# A nanobody against a stress-response A/B barrel protein

The surface this nanobody covers combines a helical face with a neighbouring beta strand. The helices offer side chains to nestle against, while the strand offers backbone hydrogen bonds. Both belong to a stress-response A/B barrel domain-containing protein from Burkholderiales.

Target sequence: MFLHVVMLQLSGAADARFHDRVQGYCQRILAECDGVVGYAFRPNVASRSDGLTHAVVAAFADGPAHDRYQVSPAHQEMKTYMAGFIERLVVYDGEIPTFS

Starting nanobody: QVQLQESGGGLVQPGGSLRLSCAASGFTLDDDVVSWVRQAPGEGREWVSSITDSGRIPWYADSVKGRFTIARDNVKNTLYLLMDSLKSDDTAVYYCAKIFRIAPGRYEAYWGQGTQVTVSS

This is the structural model for those sequences.
Amino acid sequence: MFLHVVMLQLSGAADARFHDRVQGYCQRILAECDGVVGYAFRPNVASRSDGLTHAVVAAFADGPAHDRYQVSPAHQEMKTYMAGFIERLVVYDGEIPTFS
Amino acid sequence: QVQLQESGGGLVQPGGSLRLSCAASGFTLDDDVVSWVRQAPGEGREWVSSITDSGRIPWYADSVKGRFTIARDNVKNTLYLLMDSLKSDDTAVYYCAKIFRIAPGRYEAYWGQGTQVTVSS
């Protein structure tokens, strides 16, 4: 399984319309991208957040599924829309270790 | 060194037009999203418009849709904002902005010094 976590600091301009539209993109990604196990945009509730207010938390079947998502129309539109509302972001991408 | 430099602001009457420019140096505009944001006195920054390198699907804030046009010229490495039907609510410092990768997995938004747009009644 490939995890994709983006923690981001949103500007004060990110209002209810912004959040509704981003939820719409999450639904499009789940519908249009193959191999997406989960895709969500949520507040960061940690007290030790370093000012990173929200996160995209996603899981893909494998690295290639994540690669196809990266270039998908839904992701490109989401990225374009969100860019003006983001102060900074930090990304984790990685495979989950598997032991048996 | 990466730089963004805005110009083209000024004083204009309501209903007037302006063309803002954002010259990029130290990098090319060709593979990433670039945005216009603005900041009115005593307020936070407000997103205005964004466009990708493909230039095919520009995005606008509802408050400016139909009045503002974002465009980019990759040959001149310059982003534009064409503003028509200006209103007093459009008075702000306008910045162009881009998110840069500053380290593996770390990204920050940068903008220039800004250009003042004043719409006086």
């Amino acid at each position: 399984m490939f995890l994709h976590v983006v923690m981001l600091q949103l500007s004060g301009a990110a209002d209810a319309r912004f959040h509704d539209r981003v939820q719409g993109y999450c639904q499009r990604i789940l519908a249009e991208c193959d191999g997406v196990v989960g895709y969500a945009f949520r507040p960061n509730v940690a007290s030790r957040s370093d000012g990173l207010t929200h996160a995209v938390v996603a899981a893909f079947a494998d690295g290639p599924a994540h690669d196809r998502y990266q270039v998908s129309p839904a992701h490109q539109e989401m990225k374009t829309y969100m860019a003006g509302f983001i102060e900074r972001l930090v990304v984790y991408d990685g495979e989950i270790p598997t032991f048996s | 060194q990466v730089q963004l430099q805005e110009s083209g602001g000024g004083l204009v009457q309501p209903g007037g037009s302006l063309r803002l420019s954002c010259a990029a140096s130290g990098f090319t505009l060709d593979d990433d999203v670039v945005s216009w944001v603005r900041q009115a006195p005593g307020e936070g920054r407000e997103w205005v418009s964004s466009i990708t390198d493909s230039g095919r699907i520009p995005w606008y804030a509802d408050s400016v849709k139909g009045r503002f046009t974002i465009a980019r010229d990759n040959v001149k490495n310059t982003l534009y904002l064409l503003m028509d039907s200006l209103k007093s609510d459009d008075t702000a410092v306008y910045y162009c902005a881009k998110i840069f990768r500053i380290a593996p997995g770390r990204y920050e938004a940068y903008w220039g010094q800004g250009t003042q747009v004043t719409v006086s009644s």

Every structure and binding effect here is a computed best guess, not a measurement. Residues are numbered sequentially along each chain, without an antibody numbering scheme. All substitutions are in the binder, and each candidate is compared with the parent sequence, the best design up to that point.

Candidate 1. The substitution p.Ala109Gly removes a methyl group in CDR3, where alanine touches target Glu87 and shares a backbone hydrogen bond with it. With this change, predicted affinity decreases. No reliable pose emerges, but glycine's flexibility may loosen the pairing with the target strand.

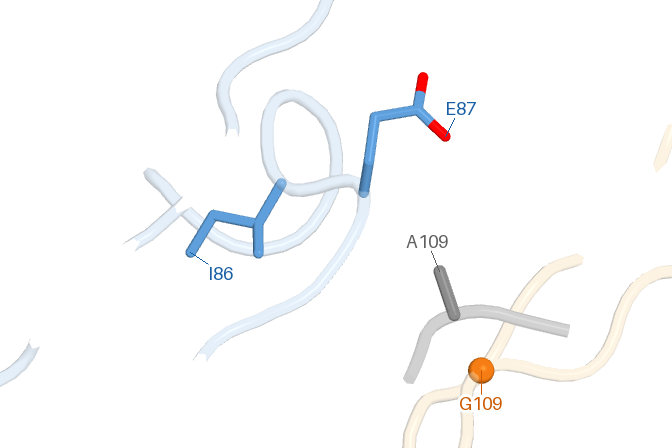
The p.Ala109Gly variant overlaid on the parent pose, with the old side chain gray, the new residue orange, and target Ile86 and Glu87 blue. These views use one predicted model apiece and draw its polar contacts as dashes; the text follows the consensus of the predictions, so the two can differ.

Candidate 2. In p.Ile57Val/p.Gly105Pro, the original CDR2 isoleucine grazes target Glu77 and Thr80, and the CDR3 glycine pairs backbones with target Val91. The binder appears to bind less tightly in the model. Its placement is uncertain. Proline restricts the backbone and lacks an amide hydrogen, which could spoil strand pairing, though the valine may contribute.

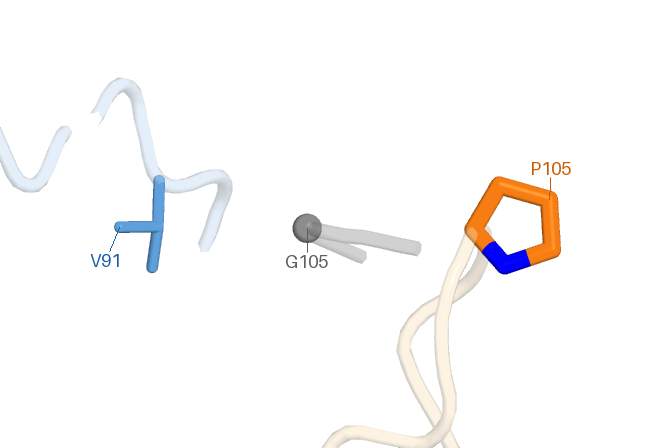
The p.Gly105Pro substitution overlaid on the parent pose beside target Val91.

Candidate 3. The pair p.Asp32Trp/p.Trp59Arg replaces a CDR1 aspartate that brushes target Lys79 and a CDR2 tryptophan lying against target Tyr25, Glu77 and Thr80. In this variant, the predicted hold is weaker. There is no trustworthy pose to inspect; losing a broad aromatic contact and adding bulk in CDR1 are both plausible costs.

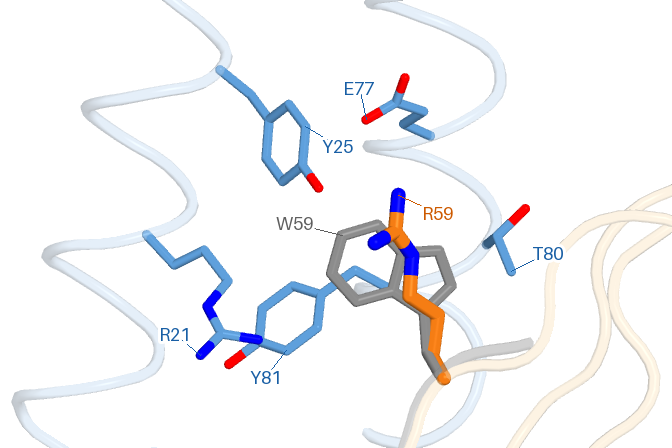
The p.Trp59Arg substitution overlaid on the parent pose, with target Arg21, Tyr25, Glu77, Thr80 and Tyr81.

Candidate 4. The pair p.Thr52Asn/p.Ile99Leu changes a CDR2 contact with target Thr80 and a CDR3 contact with target Ala83 and Ile86. Here the substitutions greatly raise predicted binding, and both carry forward. Asn52 still meets Thr80, while Leu99 keeps only Ile86. Binder Asp32 gains a salt bridge to target Lys79, and binder Trp59 trades packing against target Glu77 for a hydrogen bond to its backbone and contact with Tyr81. Binder Arg45 loses its salt bridge to target Glu87, and binder Tyr107 leaves target Val91. The gain may reflect better seating on the helix, but neither substitution can be credited alone.

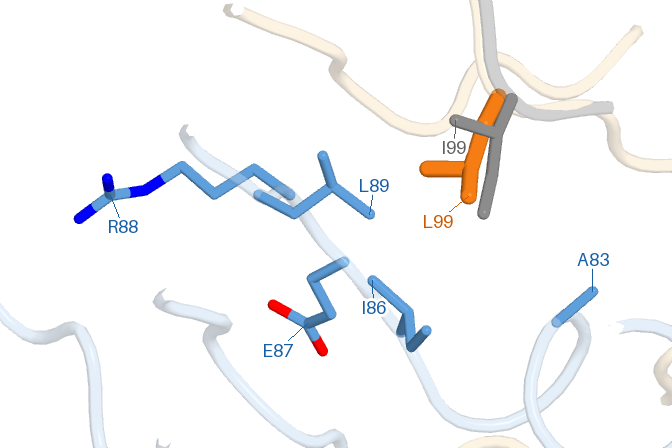
The p.Ile99Leu substitution with target Ala83 and Ile86 through Leu89.

Candidate 5. The pair p.Asp30Gly/p.Glu108Arg removes two acidic side chains, one in CDR1 without a lasting target contact and one in CDR3 resting against target Arg88. The model suggests this improves binding, and both join the parent sequence. Arg108 still touches Arg88, bringing like charges together, so the contacts do not explain the gain.

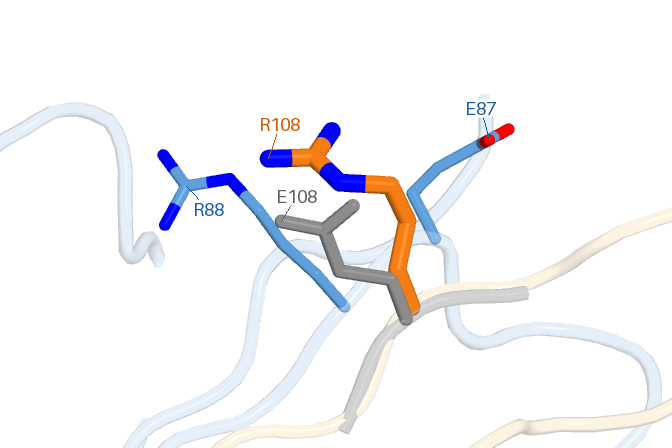
The p.Glu108Arg substitution beside target Glu87 and Arg88.

Candidate 6. The substitution p.Ile51Ser puts a small polar residue in CDR2, where isoleucine only skims target Thr80. Affinity is expected to decrease. Serine skims Thr80 too, but other contacts rearrange: binder Asp32 and Val33 lose target Lys79, and binder Lys65 approaches the similarly charged target Arg21, although some polar bonds form elsewhere. Isoleucine may support the loop from within the nanobody.

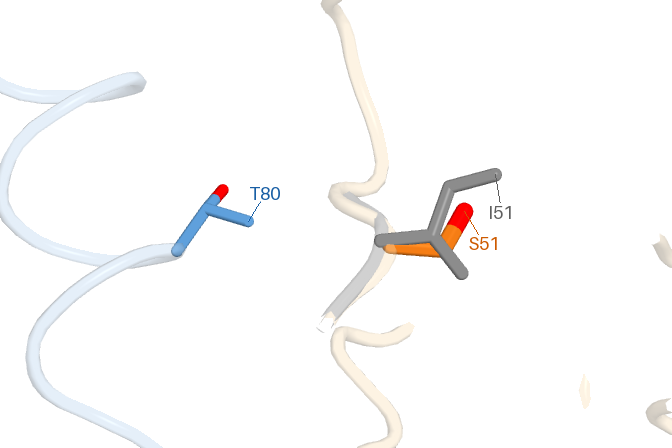
The p.Ile51Ser substitution near target Thr80.

Candidate 7. In p.Trp59Tyr/p.Ala109Val, the outgoing tryptophan spans target Arg21, Tyr25, Thr80 and Tyr81 and bonds to the Glu77 backbone, while the alanine pairs with target Glu87. With these substitutions, the modelled binder binds far less tightly. Tyr59 contacts Glu77, Thr80 and Tyr81 but misses Arg21 and Tyr25. Val109 keeps the backbone bond and touches target Ile86, which binder Leu99 loses. The smaller ring, crowding by valine, or both could be responsible.

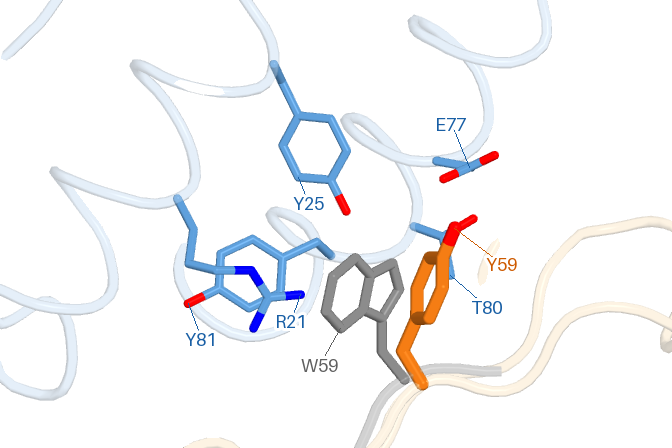
The p.Trp59Tyr substitution among target Arg21, Tyr25, Glu77, Thr80 and Tyr81.

Candidate 8. The substitution p.Pro58Lys replaces a CDR2 proline that has no consistent contact with the target. In this variant, the predicted hold is stronger, and lysine is carried forward. It makes no consistent contact either, leaving the gain unexplained. Removing proline might let the neighbouring binder residues Ile57 and Trp59 settle more comfortably.

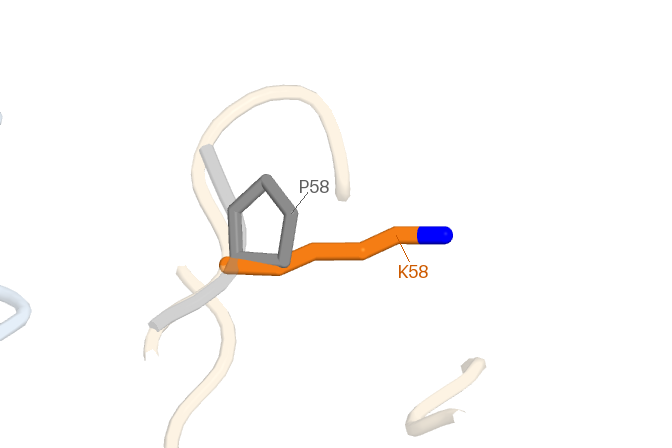
The p.Pro58Lys substitution, with no target residue near enough to draw.

Candidate 9. The pair p.Val33Trp/p.Arg108Leu alters a CDR1 valine tucked against target Lys79, Thr80 and Ala83, plus the arginine beside target Arg88. Here the changes sharply lower predicted binding. The model finds no dependable pose. Tryptophan may be too large for valine's place against the helix, although the leucine's effect cannot be separated.

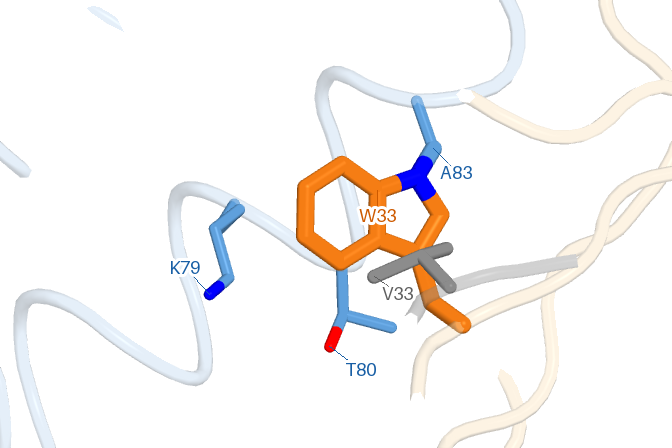
The p.Val33Trp substitution with target Lys79, Thr80 and Ala83.

Candidate 10. The substitution p.Tyr107Arg replaces a CDR3 tyrosine that lies against target Leu89 and pairs with its backbone. This is predicted to impair binding severely, and the pose becomes uncertain. Arginine could in principle make the same backbone bond, so the loss suggests that the aromatic side chain matters, perhaps by covering the nonpolar leucine.

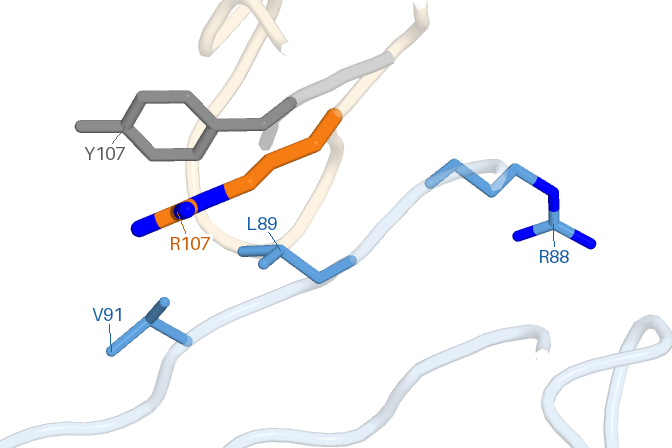
The p.Tyr107Arg variant overlaid on the parent pose, with target Arg88, Leu89 and Val91.

Candidate 11. The pair p.Ile51Val/p.Arg108Lys changes the isoleucine grazing target Thr80 and the arginine touching target Arg88. Predicted affinity stays about the same, and the parent sequence is kept. Both contacts persist. Valine probably preserves the hydrophobic support of CDR2, while lysine supplies another long, positive side chain.

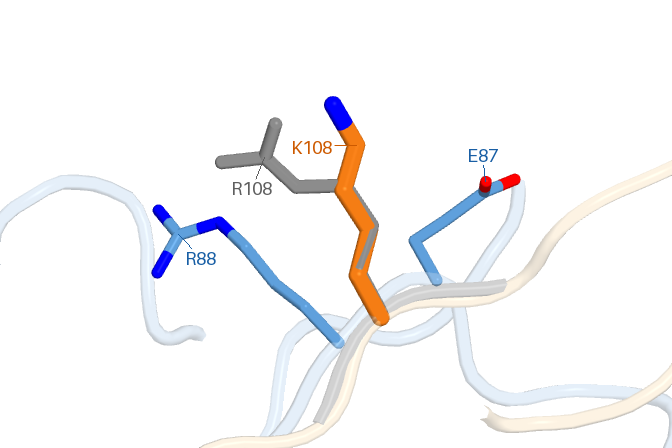
The p.Arg108Lys substitution beside target Glu87 and Arg88.

Candidate 12. In p.Ile57Tyr/p.Ala109Lys, the parent's isoleucine rests on target Gln76, Glu77 and Thr80, and its alanine pairs with target Glu87. With both replaced, the binder is predicted to bind less tightly. Tyr57 retains those partners. Lys109 keeps the pairing and adds a salt bridge to Glu87 and hydrogen bonds to the target backbone at Gly84 and Ile86. These contacts do not explain the decline, though stripping water from lysine may cost more than its bonds repay.

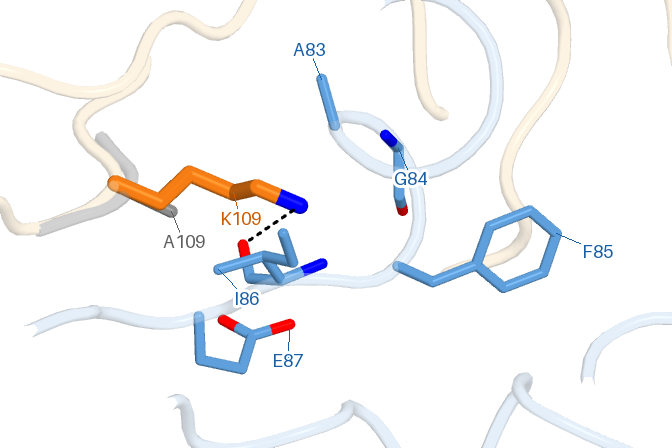
The p.Ala109Lys substitution with target Ala83 through Glu87.

Candidate 13. The pair p.Ser50Val/p.Ala109Ser changes a CDR2 serine set against target Thr80 and the alanine beside target Glu87. In this variant, the computed hold is much weaker. Both local contacts survive, but the pose shifts: binder Asn52 leaves Thr80, and binder Trp59 loses target Arg21 and Tyr25. The branched valine may push CDR2 out of position, although Ser109 could share the blame.

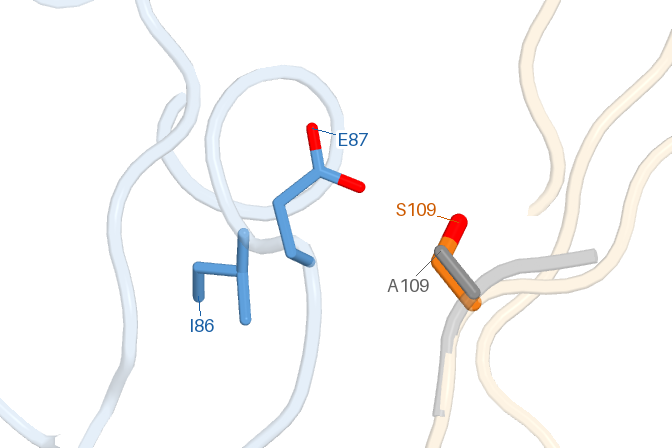
The p.Ala109Ser substitution beside target Ile86 and Glu87.

Candidate 14. The pair p.Ile57Tyr/p.Ala109Tyr replaces the isoleucine on target Gln76, Glu77 and Thr80 and the alanine paired with target Glu87. Here the tyrosines greatly lower predicted binding. Tyr57 trades Thr80 for target Pro73. Tyr109 reaches target Ala83 and Ile86 but gives up the Glu87 backbone bond, while binder Asn52 and Leu99 lose their contacts. A ring at position 109 may be too bulky for the strand pairing.

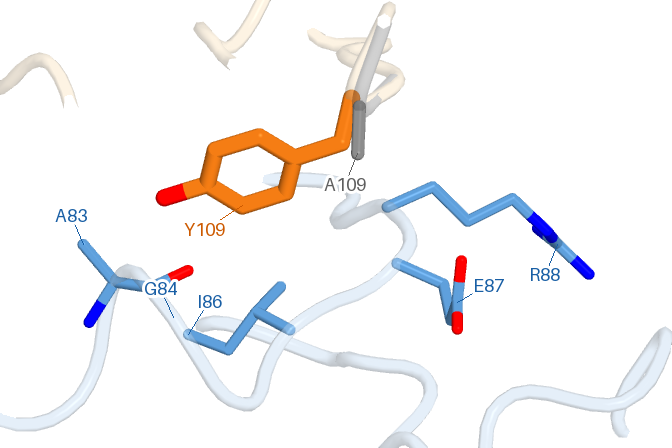
The p.Ala109Tyr substitution with target Ala83, Gly84, Ile86, Glu87 and Arg88.

Candidate 15. The substitution p.Ser50Val now appears alone, at the serine touching target Thr80. It is expected to impair binding greatly. The nanobody adopts a different pose, with Val50 against target Val71 and Gln76. Valine is thus enough to upset the modelled interface, perhaps because the original site needs serine's small size or its hydroxyl.

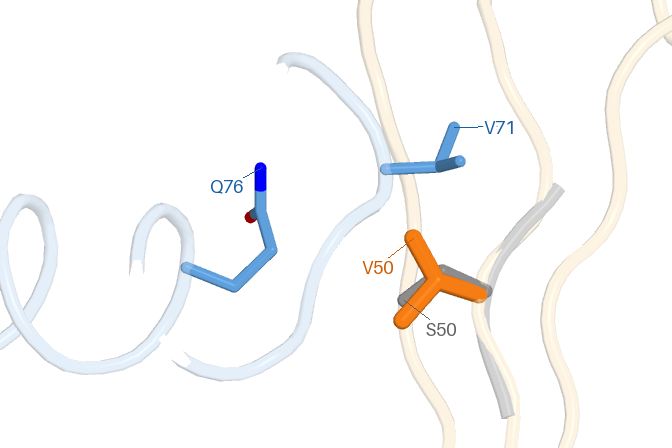
The p.Ser50Val substitution with target Val71 and Gln76, the parent overlaid on the new pose.

Candidate 16. The pair p.Arg106Tyr/p.Tyr107Asp changes adjacent CDR3 residues, the arginine touching target Val90 and the tyrosine paired with target Leu89. Predicted affinity decreases steeply. Neither replacement stays in contact with the target, and binder Val33 loses target Lys79. This stretch seems to peel away from the strand, consistent with the importance of Tyr107 in candidate 10, though both changes may matter.

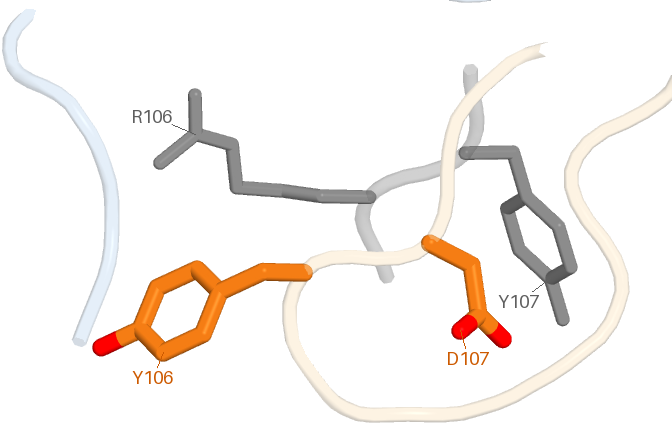
The p.Arg106Tyr/p.Tyr107Asp substitutions, with the parent overlaid on the new pose and no target residue near enough to draw.

Candidate 17. The pair p.Ser50Asp/p.Ile51Val alters the serine against target Thr80 and the isoleucine that brushes it. With these changes, the binder appears to bind far less tightly in the model, and no convincing pose emerges. Since Val51 is tolerated in candidate 11, aspartate is the likelier cause, possibly by forcing a charge into a cramped site.

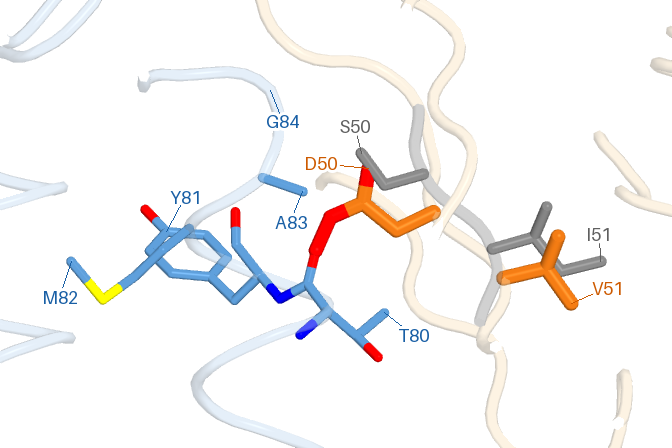
The p.Ser50Asp/p.Ile51Val substitutions with target Thr80 through Gly84.

The best design overall is candidate 8, which carries p.Asp30Gly/p.Thr52Asn/p.Pro58Lys/p.Ile99Leu/p.Glu108Arg. Its interface is modelled with confidence, and its predicted binding is far better than that of the starting nanobody.

Final sequence: QVQLQESGGGLVQPGGSLRLSCAASGFTLGDDVVSWVRQAPGEGREWVSSINDSGRIKWYADSVKGRFTIARDNVKNTLYLLMDSLKSDDTAVYYCAKLFRIAPGRYRAYWGQGTQVTVSS

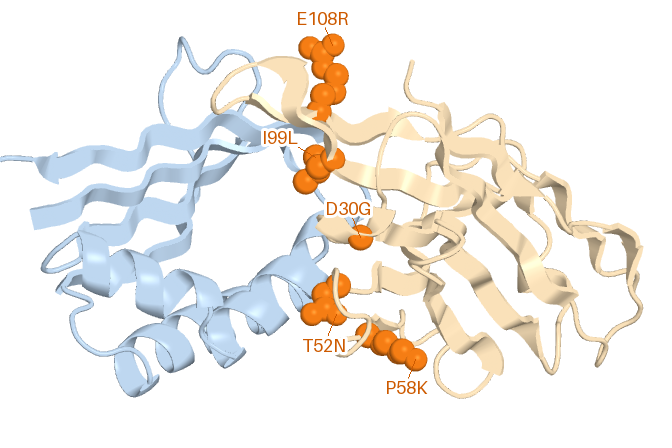
The whole final complex, with the target pale blue, the binder pale orange, and side chains that differ from the start as orange spheres.

Along the target strand, the predictions favor a CDR3 that pairs backbone to backbone: binder Gly105, Tyr107 and Ala109 with target Val91, Leu89 and Glu87, respectively. Tyrosine is preferred to a charged residue at 107. Alanine suits 109, although only its replacement by glycine is tested alone. Binder Leu99 covers target Ile86, and either arginine or lysine appears acceptable at binder position 108.

On the helical face, the predictions favor compact binder residues, Val33 and Ser50, against target Thr80, with Asn52 and Ile57 alongside and the broad Trp59 ring reaching target Arg21 and Tyr25. They prefer a hydrophobic residue at binder position 51 and lysine over proline at 58. Framework Trp47, never varied, covers target Tyr81, Gly84 and Phe85, while binder Asp32 and Asp62 form salt bridges with target Lys79 and Arg17.

The predictions argue against branching or negative charge at binder position 50 and, more tentatively because the changes come in pairs, against bulk at 33 or 109 and proline at 105. They favor keeping the helix contacts and strand pairing intact together over simply adding more bonds.